Side-chain preferences of a minibinder modeled against a NUDIX domain protein

The starting design is a 67-residue minibinder of three helices, set against a NUDIX domain-containing protein from Rhodospirillales.

Target sequence: MEAVAKPADIPGPHLSVLAVVTRDTARGAEVLLVRRANPPQPGHWGFPGGKVDWGEGLRQAAIRELKEETGIDGANPVVFDTIDLIVPDLTDARSGSFYHHLMIAVRLDWRAGEPMAGDDALEARWASADDLPRPLCARVPEVAAQAVAAVAAPAFPRRR

Starting design: LNDNFTPHERIIRRGAQIALTMLALQPGLMSQEETIAEAREELREWHGLDEATIDEIVAFLKEQLAK

The two are predicted to dock like this:
Amino acid sequence: MEAVAKPADIPGPHLSVLAVVTRDTARGAEVLLVRRANPPQPGHWGFPGGKVDWGEGLRQAAIRELKEETGIDGANPVVFDTIDLIVPDLTDARSGSFYHHLMIAVRLDWRAGEPMAGDDALEARWASADDLPRPLCARVPEVAAQAVAAVAAPAFPRRR
Amino acid sequence: LNDNFTPHERIIRRGAQIALTMLALQPGLMSQEETIAEAREELREWHGLDEATIDEIVAFLKEQLAK
Repeated sequence: MEAVAKPADIPGPHLSVLAVVTRDTARGAEVLLVRRANPPQPGHWGFPGGKVDWGEGLRQAAIRELKEETGIDGANPVVFDTIDLIVPDLTDARSGSFYHHLMIAVRLDWRAGEPMAGDDALEARWASADDLPRPLCARVPEVAAQAVAAVAAPAFPRRR
Repeated sequence: LNDNFTPHERIIRRGAQIALTMLALQPGLMSQEETIAEAREELREWHGLDEATIDEIVAFLKEQLAK
């Protein structure tokens, strides 16, 4: 099965970041989530995030997306996971069409601000890592648990 | 645009895409059948699809996975 050009400008892979902000509270660890406003999964809870812009570093993109979607200023970015999404595009009539997307999970410390949903999100709020809101984007529980467990330590010894 | 499909076919394919994405992103944490069960709940509760449509989505998805 040969891949065909699927994105309007590039067949893939596309690069995105997830901005994963954790905090400790008296009742346990929390993560910052947004409820998506836009397709393909409007209404689902996930981490702030988005595509890395041309010429932009991963850490810059995570801080930028966090600020844009939630108003939160994040600091001390640490990459701790990568997630490949490589699946056939069942919505495309062309044979061999694929989605190919790399999502990079970046943990950020909260520096300032209270969650306020930006134009691209329906809601933004802190959620207990043990009691996440539904419906969830895939992998959110696992990524949240990883981020809480990996506070202050790099998650992957990845090289370019 | 993928306008080759009828509106019903488009619903089936979009629903199957949701479930396929869930399967691709659960790296051995759940069985395929457990993930499909979770996808059925998602389609019912958050996408407003009836059981007949969900059954059709899952059947189509399983057809694609058998390839």

Helix 1 supplies much of the interface. Binder residues R13 and Q17 hydrogen-bond to the target backbone around L90, L20 and T21 lie on the adjoining strand, and L25 reaches target A138 and R139. Helix 2 contributes E42 and W46, while F60 and Q64 of helix 3 meet target L90. Below, residues belong to the binder unless assigned to the target. All structures are computed, and every statement about binding is a prediction from the score of a modeled interface, not a measurement.

(1) The first round makes N2L in the N-terminal loop, where the asparagine grazes target T91 and D92. The score is essentially unchanged, and the starting design remains the current lead. Leucine finds no stable partner, which probably explains the indifference, although W46 gains contact with target H44.

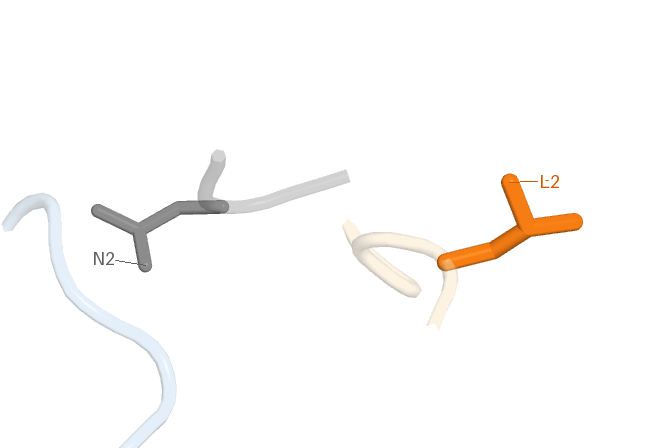
N2L, with the old binder overlaid on the new pose, the old side chain gray and the new one orange; target residues, blue in the close-ups, are too distant to appear here. Only one of the repeated predictions is pictured each time, with dashes for its possible hydrogen bonds; the text follows the consensus of the predictions, so the two can differ.

(2) N4H+R14N+L20K changes a loop residue resting on target A93, a helix 1 arginine that brushes target T91, and a leucine seated against target V87, P88 and L90. The combination is computed to be strongly unfavorable. No reliable pose emerges. A charge placed on that nonpolar patch is a plausible cause, but L20K is not tested alone.

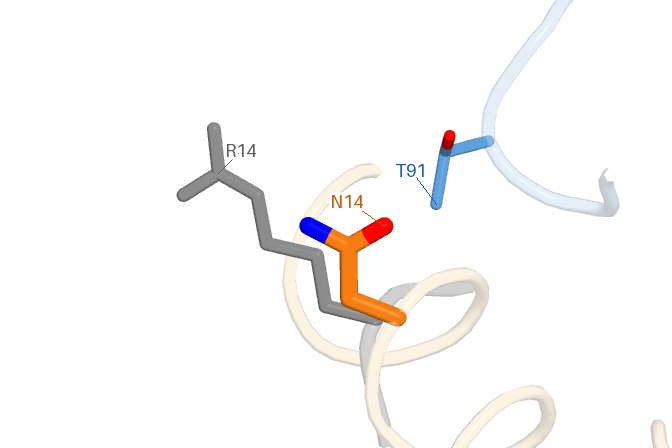
R14N near target T91, with the variant overlaid on the earlier pose.

(3) Q17K replaces the helix 1 glutamine that hydrogen-bonds to the backbone of target P88 and L90 and touches target Y99. The variant is inferior by the score and cannot be placed with confidence. An amide both donates and accepts hydrogen bonds, whereas lysine only donates, so it probably cannot reproduce this backbone pairing.

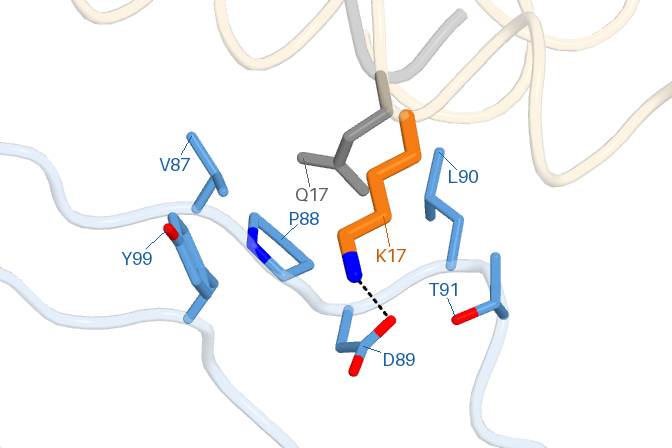
Q17K among target V87 to T91 and Y99.

(4) F5W enlarges a loop residue lying against target T91, D92 and A93. The mutation is computed to be neutral and is not retained. Tryptophan meets the same partners, while R13 loses contact with target T91; the larger ring appears to add nothing useful.

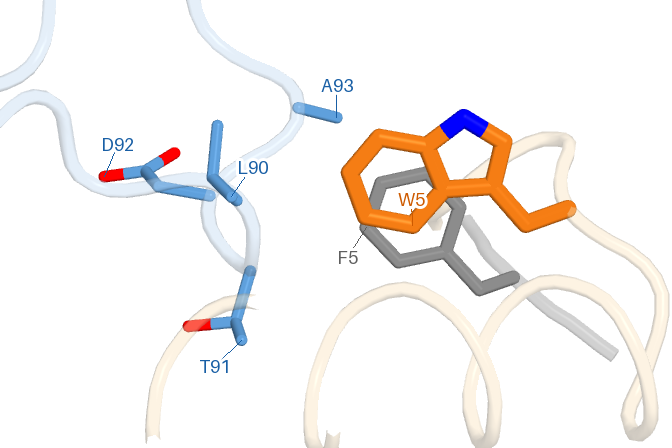
F5W beside target L90, T91, D92 and A93.

(5) In A16V+P27D+W46L, the original helix 1 alanine skims target L90, the loop proline rests on target R139, and the helix 2 tryptophan covers target R134 and P135. The result is computed to be unfavorable. Loss of the broad indole surface may contribute, but without a dependable pose or separate mutations the cause stays open.

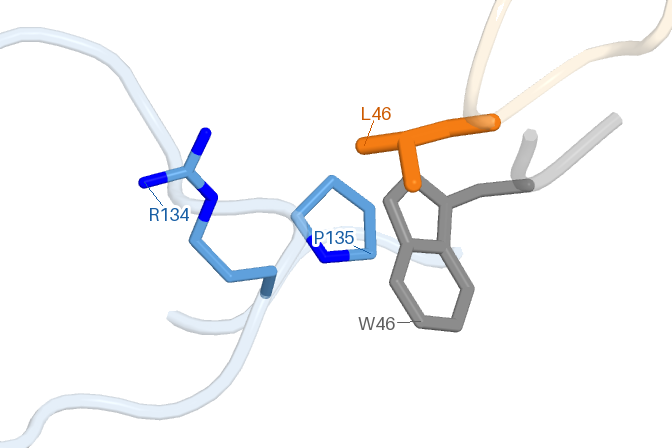
W46L with target R134 and P135.

(6) L29Y alters the loop after helix 1, at a position with no persistent target contact. It is superior by the score and becomes the current lead. Tyrosine also lacks a steady partner, so direct contacts do not explain the gain. The effect may be indirect, since E42 now lies against target Q41 and W46 against target G43.

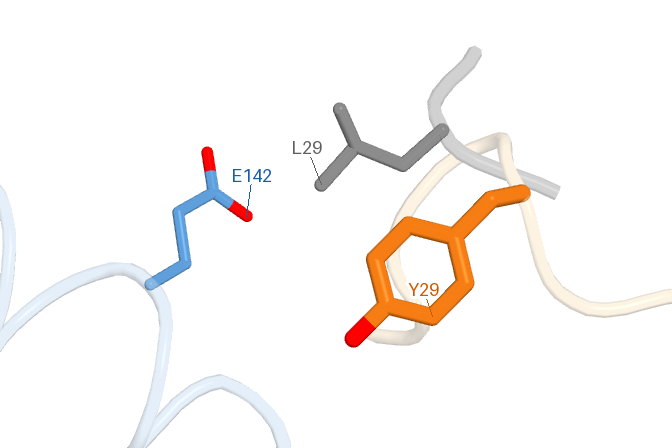
L29Y and target E142.

(7) E42D+F60I+Q64H spans helices 2 and 3. E42 bonds to the backbone of target Q41 and touches target H44, while Q64 and, marginally, F60 meet target L90. By the score, the variant is inferior. D42 hydrogen-bonds to target Q41 and H44, but I60 has no steady contact and H64 moves to target P88. Reduced packing, including that around target L90, may be responsible.

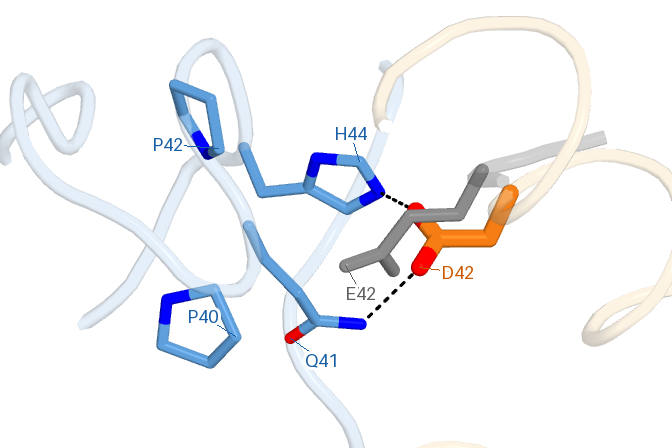
E42D with target P40, Q41, P42 and H44.

(8) F5L+L25S+F60H replaces the phenylalanine on target D92 and A93, the leucine that ends helix 1 against target L85, M103 and A138, and the phenylalanine grazing target L90. These mutations are computed to be highly unfavorable, and no trustworthy pose results. Serine is probably too small and polar for the patch at target L85, though the other mutations may share responsibility.

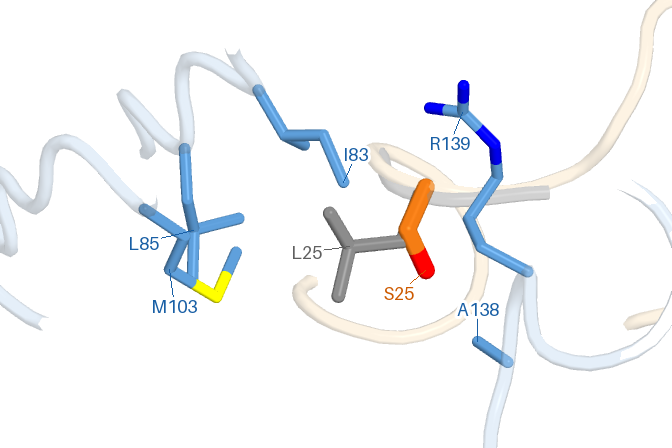
L25S overlaid on the earlier pose, with target I83, L85, M103, A138 and R139.

(9) Q17K+L25I+H47L changes the backbone-bonding glutamine, the leucine on target L85, M103 and A138, and a helix 2 histidine touching target P42. The design is far inferior by the score, and its placement is uncertain. Q17K was already unfavorable alone and likely contributes; the effects of the other two cannot be separated.

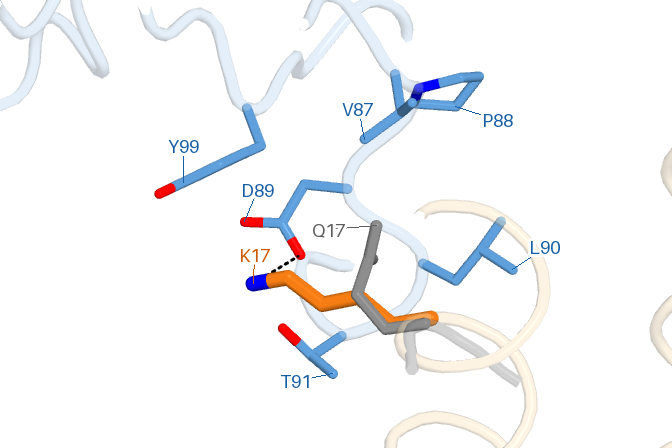
Q17K with target P88, D89, L90 and their neighbors.

(10) N4K+L25E+Q26N again replaces the leucine facing target L85, together with two loop residues: N4, now without a stable partner, and Q26, which skims target A138. The set is computed to be markedly unfavorable. E25 keeps target L85 and bonds through its backbone to target R139, but leaves target M103 and A138. K4 stays free, and N26, L20 and P27 gain contact with target A138, P88 and R139, respectively. The cost of a carboxylate on a nonpolar surface plausibly outweighs these additions.

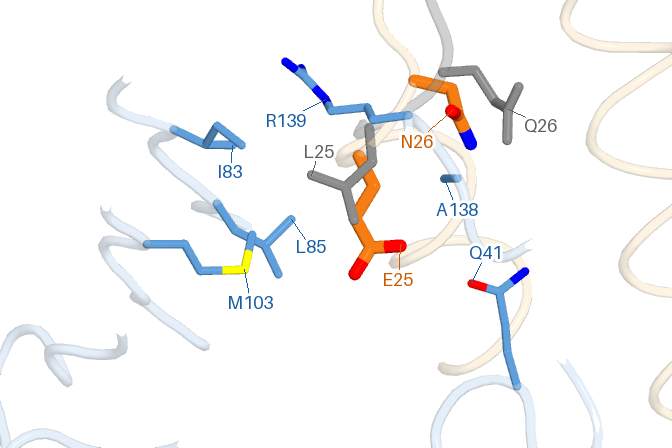
L25E+Q26N near target Q41, L85, M103, A138 and R139.

(11) R13K+Q17M+M22Q replaces both residues that hydrogen-bond to the backbone of target L90, along with a methionine in slight contact with target Q41. By the score it is greatly inferior. K13 and M17 still lie against the target loop and Q22 meets target Q41, but the backbone bonds vanish, which suggests that packing cannot replace them. L25 also loses target M103, and E42 no longer rests on target Q41.

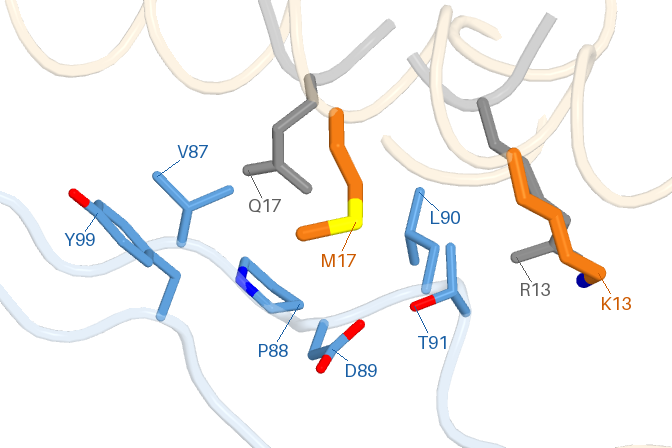
R13K+Q17M alongside target V87 to T91 and Y99.

(12) D3E lengthens an N-terminal loop residue that just reaches target A93. The score is about level, so the current lead stands. Glutamate makes no lasting contact, consistent with a peripheral position, although E42 picks up target P42.

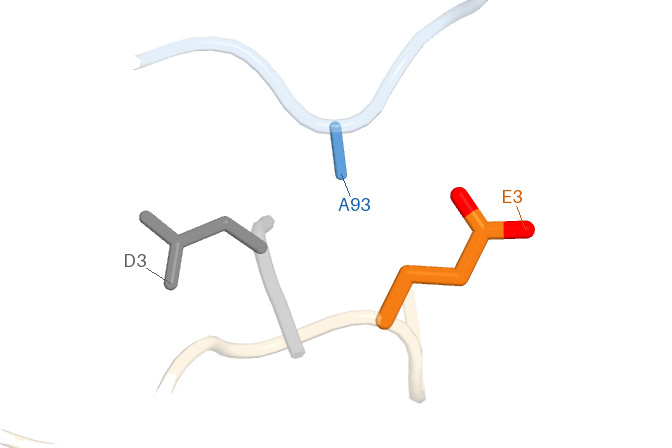
D3E near target A93, with the old binder overlaid on the new pose.

(13) L25F+Q26F+Q64I substitutes the leucine on target L85, M103 and A138, its neighbor at the edge of target A138, and the helix 3 glutamine on target L90. This round is computed to be strongly unfavorable. F25 cedes target A138 to F26, I64 scarcely reaches target L90, and E42 loses its packing against target Q41. Yet F26 and Y29 gain target R139, and E38 bonds to target H44. The contacts do not clearly explain so large a penalty.

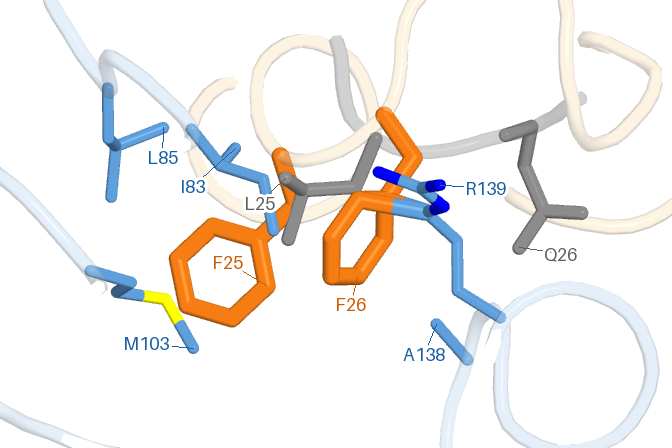
L25F+Q26F with target I83, L85, M103, A138 and R139.

(14) D3S+Q17N+L20V shortens the aspartate near target A93, the glutamine bonded to target P88 and L90, and the leucine on target V87 and L90. The variant is much inferior by the score. S3 remains marginal, N17 keeps only the bond to target L90, and V20 merely grazes its patch; the L25 and E42 contacts lost in round 11 disappear again. Reach probably matters at positions 17 and 20, even when chemical character is conserved.

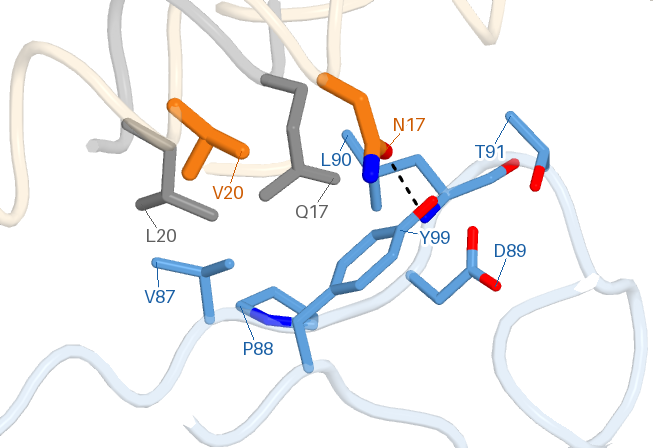
Q17N+L20V facing target V87 to T91 and Y99.

(15) N2S+T21I+L25M changes a free loop residue, the helix 1 threonine on target L85, and the leucine on target L85, M103 and A138. The combination is computed to be favorable and joins L29Y in the current lead. The pose shifts: I21 meets target Y99, while M25 touches target P40, Q41 and L85 and forms a main-chain hydrogen bond with the backbone of target A138. Y29 now rests on target R134 and bonds to the backbone of target L136. S2 stays free, and the helix 2 contacts gained in round 6 lapse. A more nonpolar residue 21 and a flexible methionine may together permit this seating, but neither is isolated.

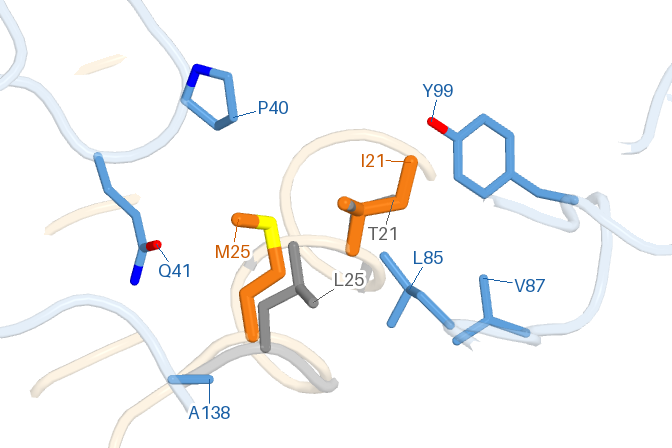
T21I+L25M with target P40, Q41, L85, V87, Y99 and A138, the old binder overlaid on the new pose.

(16) I11T+Q26S+S31T alters helix 1 and the following loop, where only Q26 approaches the target, lightly touching its Q41 and A138. The variant is superior by the score and is carried forward. T11 and T31 have no steady partners, S26 remains marginal, and M25 loses target Q41, so the contacts leave the improvement unexplained.

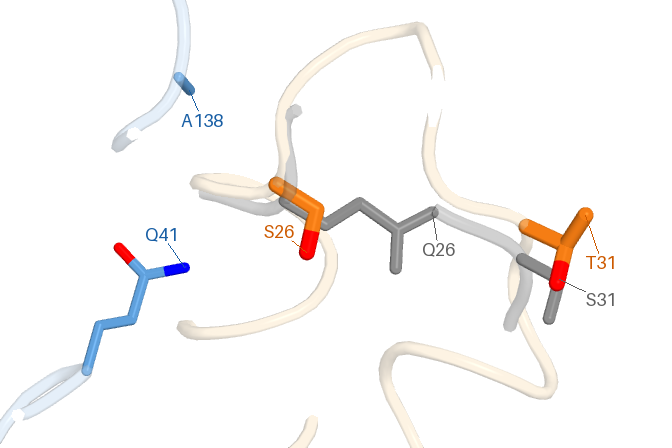
Q26S+S31T with target Q41 and A138.

The best design overall carries N2S+I11T+T21I+L25M+Q26S+L29Y+S31T. It is far superior to the start by the score, and its interface is predicted with confidence.

Final design: LSDNFTPHERTIRRGAQIALIMLAMSPGYMTQEETIAEAREELREWHGLDEATIDEIVAFLKEQLAK

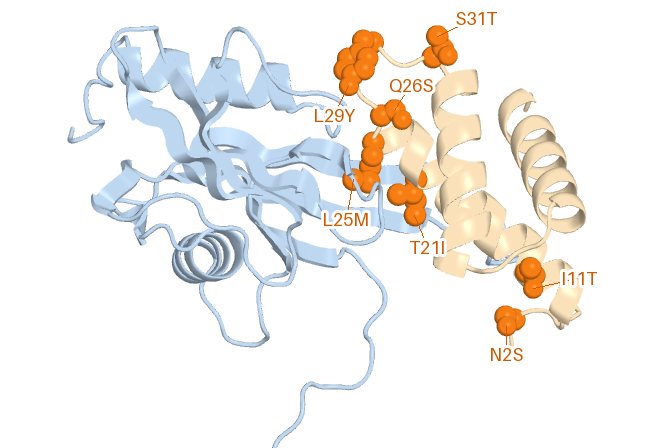
The final complex, with the target pale blue, the binder pale orange, and side chains that differ from the start as orange spheres.

The predictions favor a binder whose first helix combines backbone recognition with nonpolar packing. Glutamine at position 17, bonded to target P88 and L90, has the most direct support. Evidence from combined mutations favors arginine at 13, leucine at 20 against target V87 and L90, isoleucine at 21 against target Y99, and methionine or leucine at 25 against target L85. Tyrosine at 29 is favorable on its own and ultimately meets target R134 and L136. Around this core, the best model keeps E42 and W46 on the target loop from P39 to P42, and F60 and Q64 on target L90. Single mutations near the N-terminus make little difference. The predictions disfavor designs that replace Q17, shorten or charge residue 20, or place serine, glutamate, isoleucine or phenylalanine at 25, although of these only Q17K is examined alone.